# A nanobody against the acidic sheet of a PepSY-type protein

A glutamate at the very end of the chain is the most distinctive residue of this site, offering a charged side chain beside a sheet already rich in acids. The target is a peptidase propeptide and YPEB domain-containing protein from Isosphaeraceae, possibly just one domain of it.

Target sequence: MKKTFSAIALMVFVLGCSSEPESDEIVPIEQVPVQILDVARRELPGYTFDTVYKMKVEGKDAYEVRGKDKRGKVREVEVSTTGEVLGIE

Starting nanobody: QVQLQESGGGLVQAGGSLRLSCAAAGRIRSRRAMGWFRQAPGKEREFVGTMRLSDGSTYYADSVKGRFIISRDNAKNTVYLQMNSLKPEDTAVYYCAALGEDGRTPLDAFYWGQGTQVTVSS

Structure prediction before any mutation:
């Protein structure tokens, strides 16, 4: 109708670029393989893990396991699907 | 790993403006926020404001709301802090940080810049 300017602009951009950037998928912690959580516990002892993302690291699937220590200091460990530590932040 | 580098600090008279820059080297994930903190001598590092990278939304400390504006230039991988109507109490070292996307405290930061001094004279 007369407000099609916004709708037309949205259609043009949607048609040309329906790209979400590479999106991390939140994984319920009970669905995370135990091997992955064990790696995270070894690398970040004393941390409580509350958030896990599944994502790509250099084209390979990986888990990013986020936790906090007892003070609330945040850290993350990136673990490959085979248990290799890819990085710690 | 991510490296953050602040620039743009300096000496300015009260009522003036400065723009700080935070250039990032390395990949910052979209589930992060970029934030600004400041630390005056003898005080703890305090929150100034954040921008969530996924949607660009911003949140500011009450002491700077309406005077400070966070923006970004994705092509340059850079976040800015426009500081307007500066007051002597804004004098501090300003730090850029990469935080969890809802982070508001220094404990929520994954990375810090080195800091840049801002001095506001009467």
């Amino acid at each position: 109708m007369k407000k099609t300017f916004s709708a037309i602009a949205l259609m043009v951009f949607v048609l040309g670029c329906s790209s979400e950037p590479e999106s991390d998928e939140i994984v319920p912690i009970e669905q995370v393989p135990v091997q992955i959580l064990d790696v995270a516990r070894r690398e970040l002892p004393g941390y409580t893990f509350d958030t896990v993302y599944k994502m790509k690291v250099e084209g390979k699937d990986a888990y990013e396991v986020r936790g906090k220590d007892k003070r609330g200091k945040v850290r993350e460990v990136e673990v490959s699907t085979t248990g290799e530590v890819l990085g710690i932040e | 790993q991510v490296q953050l580098q602040e620039s743009g600090g300096g000496l300015v008279q009260a009522g003036g403006s400065l723009r700080l820059s935070c250039a990032a080297a390395g990949r910052i994930r979209s589930r992060r926020a970029m934030g600004w903190f400041r630390q005056a001598p003898g005080k703890e590092r305090e929150f100034v404001g954040t921008m969530r990278l996924s949607d660009g939304s911003t949140y500011y400390a009450d002491s700077v709301k309406g005077r400070f504006i966070i923006s970004r230039d994705n092509a340059k991988n850079t976040v800015y802090l426009q500081m307007n109507s500066l007051k002597p109490e804004d004098t501090a070292v300003y730090y850029c940080a990469a935080l969890g996307e809802d982070g508001r405290t220094p404990l929520d930061a994954f990375y810090w810049g080195q800091g840049t001094q801002v001095t506001v004279s009467s």

All structures and outcomes here are computed, and none has been tested by experiment. Numbering runs sequentially along each chain rather than following an antibody scheme.

At the start, the binder's CDR1 arginines face target acids E22, D24, E64, E76 and E89, while CDR3 lies along target residues R71 to E76 and also reaches E89. Each mutant changes one binder residue and is compared with the template, the best design up to that point.

## The rim of CDR1

S30F puts an aromatic ring in place of a CDR1 serine that only grazes target E22. The mutation is predicted to be harmless but no real help, and the template stays. The pose shifts and the ring rests against target E22 and D24, acidic partners that probably offer a hydrophobic group little reward.

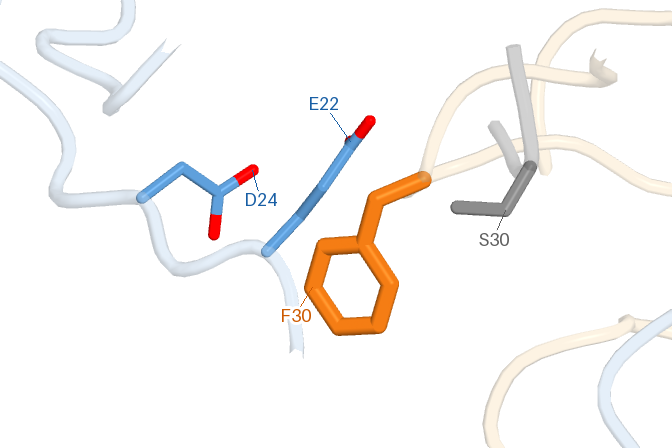
S30F near target E22 and D24, with the old side chain gray, the new one orange and target residues blue. In every panel, a dashed line is a polar contact in that particular model; only those that persist from model to model count as bonds in the text.

## CDR3 along the target strand

F110L removes the CDR3 ring that lies against target V74, R75, E76 and E89. The calculation strongly disfavors it. No reliable pose emerges, suggesting that a shorter, branched hydrophobe cannot cover the same surface.

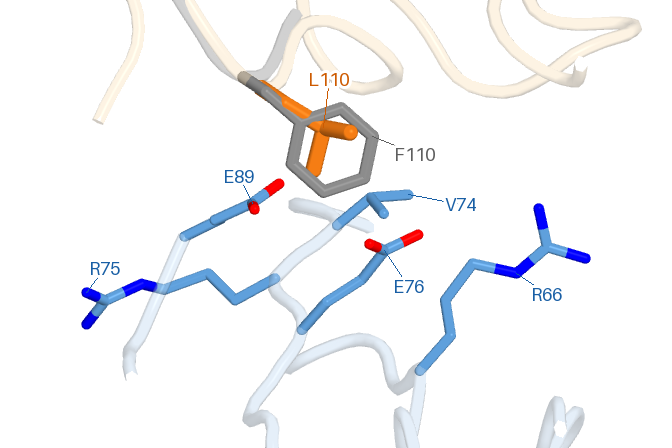
F110L with target R66, V74, R75, E76 and E89.

F110M offers the same patch, target V74 to E76 plus E89, a flexible methionine. Predicted affinity is far lower, and the binder's placement is uncertain. Methionine has roughly the volume of phenylalanine, so the flat, rigid shape may be what matters.

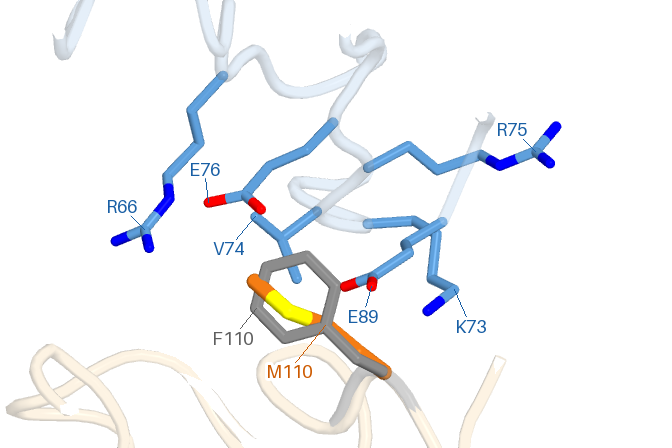
F110M laid onto the template's pose, with target R66, K73, V74, R75, E76 and E89.

L107E introduces an acid where the binder's leucine contacts target R71, G72 and K73 and forms a backbone-to-backbone hydrogen bond with V74. This is predicted to be harmful. In a shifted pose the backbone bond survives, but the side chain rests only on G72. No salt bridge forms with the basic residues nearby, so leucine's nonpolar contact with them seems the better use of this spot.

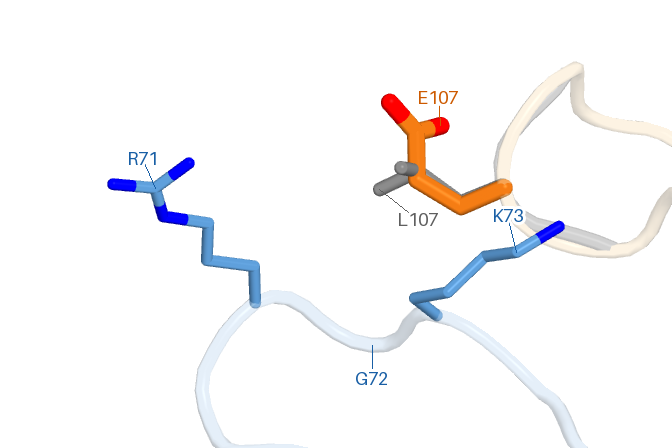
L107E with target R71, G72 and K73, the old binder laid onto the new pose.

Y111R replaces a CDR3 tyrosine that lies against target E89 and hydrogen-bonds to it. Predicted affinity drops. Despite its complementary charge, the arginine makes no lasting contact with the target, perhaps because a long, flexible side chain here is more at ease in solvent.

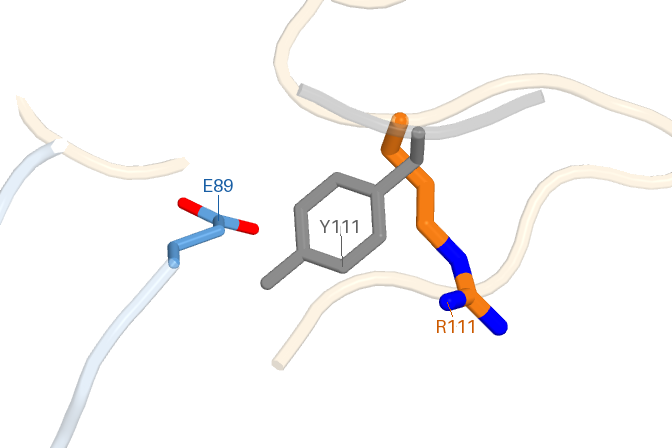
Y111R beside target E89.

F110W enlarges the ring that covers target V74, R75, E76 and E89. It is predicted to be very harmful, and the complex cannot be modelled with confidence. Aromatic character alone is evidently insufficient, and the indole may be too bulky.

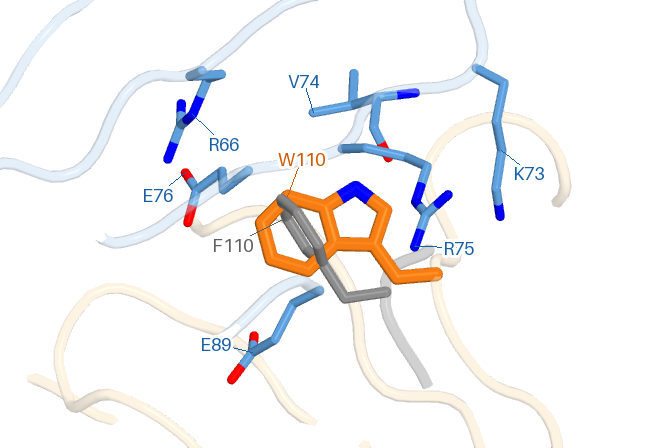
F110W with target R66, K73, V74, R75, E76 and E89.

A109S adds a hydroxyl to a CDR3 alanine whose backbone hydrogen-bonds to target K73. This mutant is heavily disfavored by the calculation and has no dependable pose. Serine could make the same backbone bond, so the contacts do not explain the result.

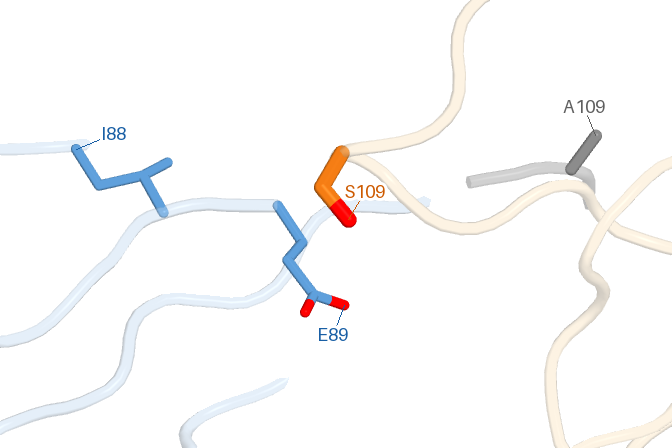
A109S laid onto the template's pose, with target I88 and E89.

## Charged residues and the core contacts

R31E reverses the charge of a CDR1 arginine that lies against target D24 and Y53 and hydrogen-bonds to the D24 backbone. Predicted affinity falls sharply. No trustworthy pose is found, plausibly because the arginine's contacts are lost and the new carboxylate repels D24.

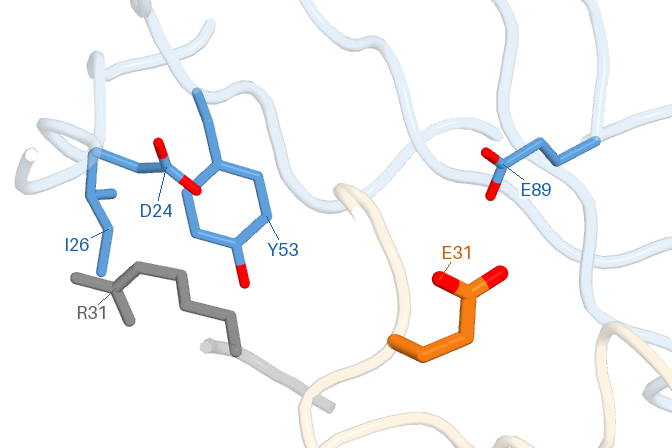
R31E laid onto the template's pose, with target D24, I26, Y53 and E89.

D108H replaces the CDR3 aspartate that forms a salt bridge with target K68. The calculation disfavors the mutation. The binder moves, leaving the histidine just brushing target G72 and V74. Binder R31 gains a salt bridge with target E64 but also approaches the like-charged R66. That repulsion and the lost K68 bridge may both contribute.

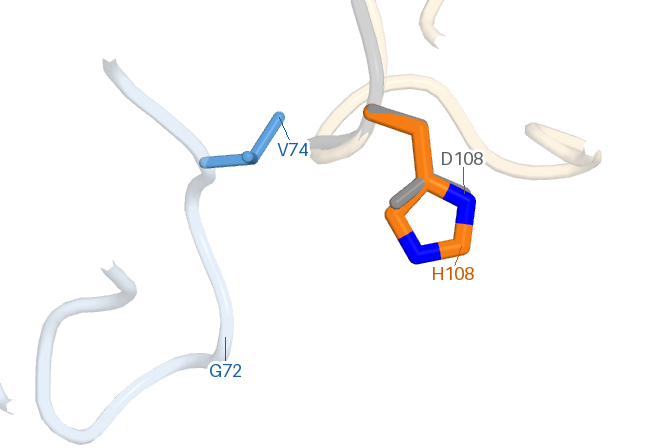
D108H with target G72 and V74, the old binder laid onto the new pose.

F110R puts a positive charge in place of the ring touching target V74, R75, E76 and E89. Predicted affinity is much lower, with no credible pose. The neighboring acids might seem inviting, but target R66 and R75 are also close. Together, the substitutions at this position point to a need for phenylalanine's particular size and shape.

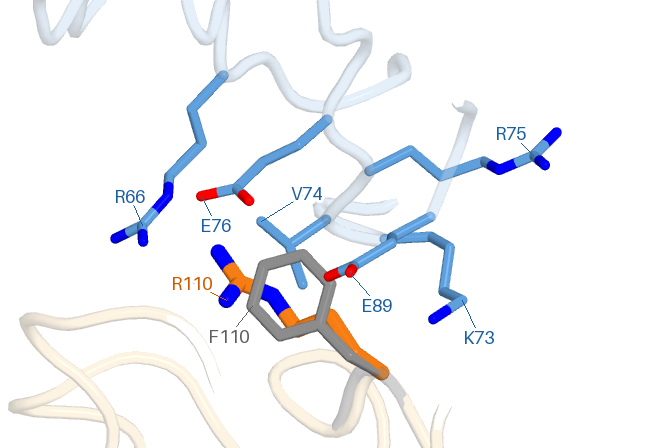
F110R laid onto the template's pose, with target R66, K73, V74, R75, E76 and E89.

R29A truncates a CDR1 arginine that forms salt bridges with target D24 and E64 and presses against M55 and E64. The mutation is predicted to be severely harmful. The binder has no well-defined placement, presumably because alanine supplies neither the charge nor the reach.

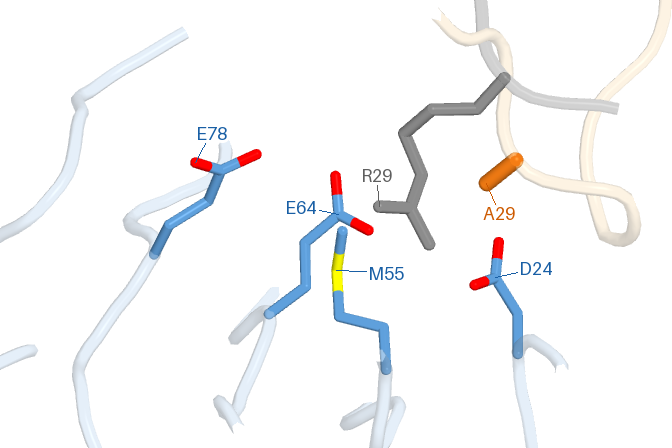
R29A with target D24, M55, E64 and E78.

## The target's C-terminus

Y111V puts a small, branched side chain in place of the tyrosine that contacts and hydrogen-bonds to target E89. It is favored by the calculation and becomes the template.

Valine still rests on E89 without the hydrogen bond, and the pose shifts. The backbone of binder V2 now hydrogen-bonds to E89, binder R27 gains a salt bridge with target E64, and binder R29 hydrogen-bonds to the target E76 backbone. The salt bridges from binder R29 and R32 to E64 are lost, as is the one from binder D108 to target K68. Compared with tyrosine or arginine, compact valine may leave room for the binder to settle differently around the target's terminus.

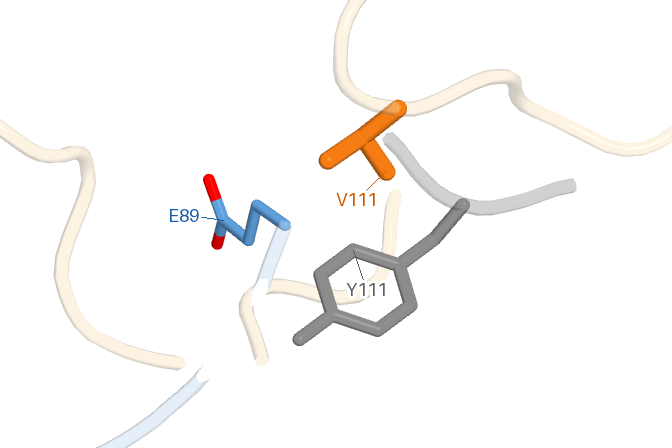
Y111V beside target E89.

## The CDR1 arginines

R27M removes the charge from a binder arginine that, in the new template, pairs with target E64 and E78. Predicted affinity is far lower, and the pose becomes unreliable. Methionine keeps much of the length, so the charged tip is probably the essential part.

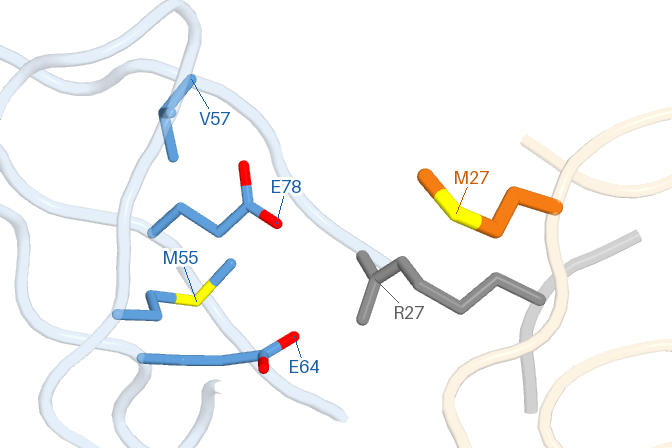
R27M with target M55, V57, E64 and E78.

R31S shortens the binder arginine that now forms a salt bridge with target D24 and lies against I26 and Y53. The calculation disfavors it by a wide margin. In a shifted pose, the serine merely skims target E64. Binder R32 regains its bridge to E64, but R27 loses its bridges to E64 and E78, and V2 loses its bond to E89. Read alongside R31E, this suggests that R31 helps hold the whole loop in register.

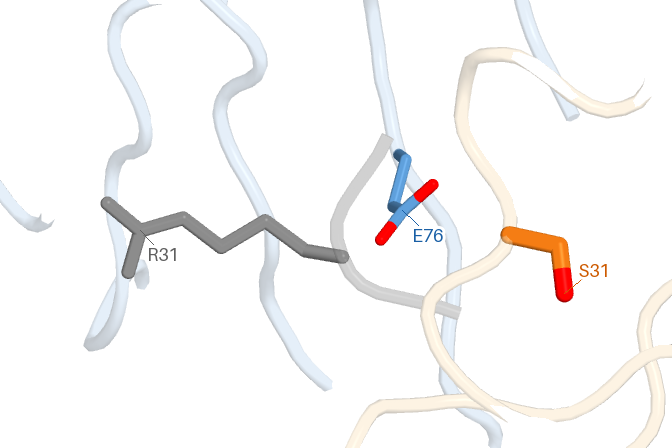
R31S with target E76, the old binder laid onto the new pose.

R29H alters an arginine that now touches target E64 and E89, forms salt bridges with E76 and E89, and hydrogen-bonds to the backbones of E76 and G87. The mutation is predicted to be highly harmful, and no convincing pose results. Histidine is shorter and mostly neutral, so like alanine it probably cannot tie these acids together.

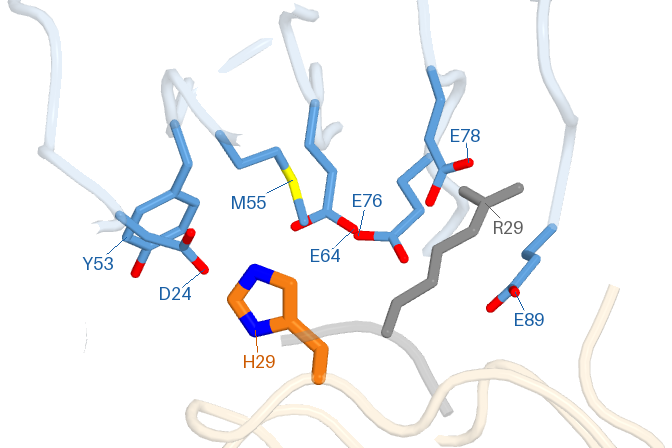
R29H with target D24, Y53, M55, E64, E76, E78 and E89.

## Around target V74 and D24

G100T adds a side chain to a CDR3 glycine that only just reaches target R66. Predicted affinity is higher, and the mutation is carried forward in the template. Threonine sits against target V74, likely filling a gap with nonpolar contact. It may also stiffen the loop.

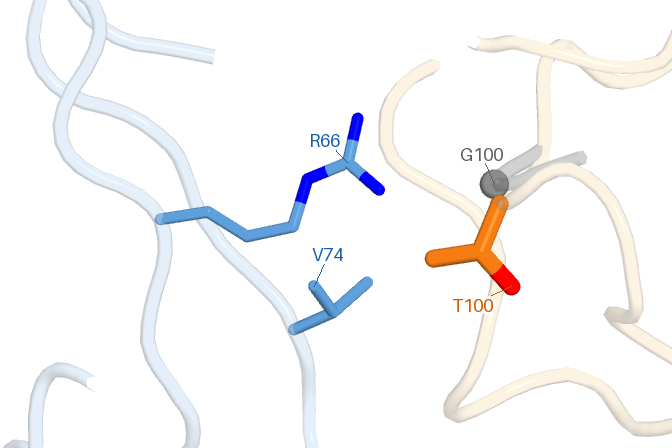
G100T with target R66 and V74.

L107A trims the leucine that now lies against target G72 and K73 while pairing with the V74 backbone. This is predicted to be harmful. The backbone hydrogen bond remains but the packing disappears. As with L107E, the side chain's nonpolar contact appears to add something beyond the backbone pairing.

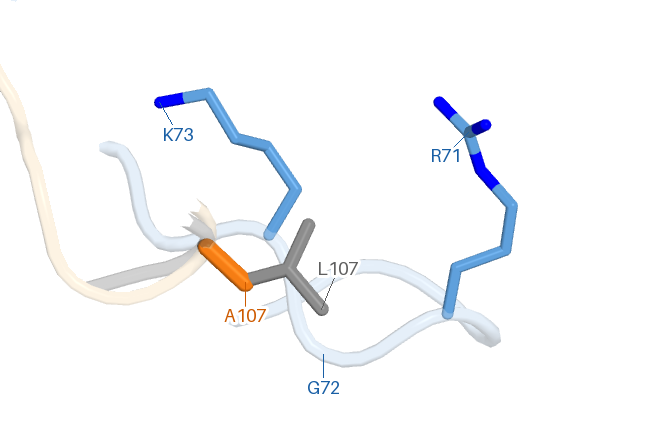
L107A with target R71, G72 and K73.

S30N lengthens a serine that now touches target D24 and hydrogen-bonds to it. Predicted affinity is essentially unchanged, and the template keeps serine. Asparagine makes only glancing contact with target D24, M55 and R66, and binder R29 loses its packing against target E78. Since phenylalanine was tolerated too, this position seems to contribute little.

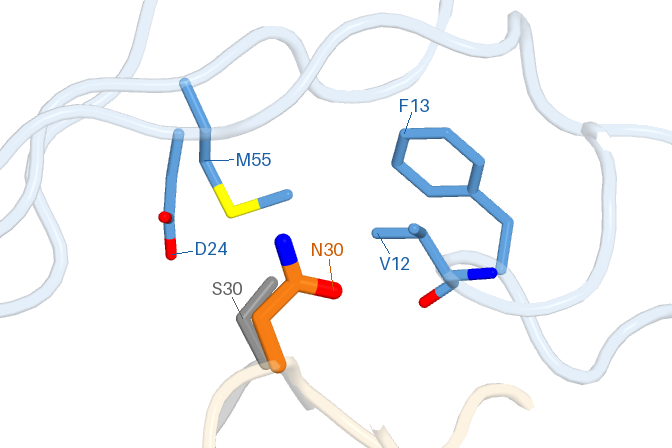
S30N with target V12, F13, D24 and M55, the old binder laid onto the new pose.

## What the target wants

The best design carries Y111V and G100T. The calculation favors it strongly over the starting nanobody and models its interface with confidence.

Best design: QVQLQESGGGLVQAGGSLRLSCAAAGRIRSRRAMGWFRQAPGKEREFVGTMRLSDGSTYYADSVKGRFIISRDNAKNTVYLQMNSLKPEDTAVYYCAALTEDGRTPLDAFVWGQGTQVTVSS

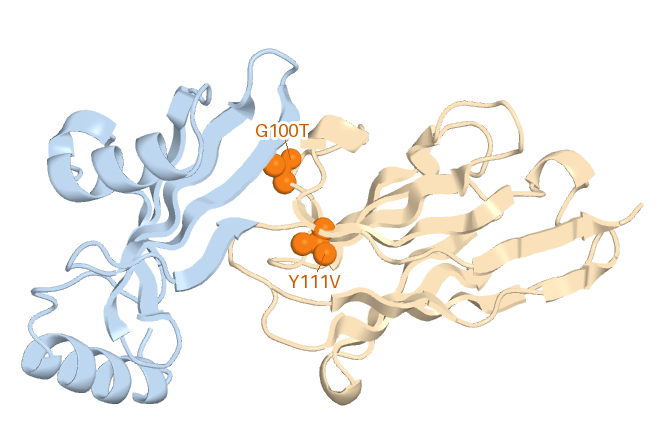
The whole final complex, with the target pale blue, the binder pale orange and the side chains that differ from the start as orange spheres.

The predictions favor long, positive side chains in CDR1 facing the target's acids. Binder R27 pairs with target E64 and E78, R29 with E76 and E89, and R31 with D24 while lying against I26 and Y53. Every replacement tried at these positions is strongly disfavored. Binder R32 also pairs with E76 and E89, though it sits near target R66 and was never varied.

In CDR3, the predictions favor close nonpolar fit: phenylalanine at 110 over target R66, V74 to E76 and E89, and leucine at 107 against G72 and K73, backed by backbone bonds from binder 107 and 109. Small branched residues suit the flanks, with threonine at 100 on target V74 and valine at 111 on E89. Alanine at 109 and aspartate at 108 are each preferred to the one alternative tried, although the D108 salt bridge is absent from the best design. Position 30 appears permissive.

The changes to avoid are removing the charge at binder 27, 29 or 31, reshaping F110, shrinking L107, and adding a charge at 107, 110 or 111 merely because an opposite one lies nearby.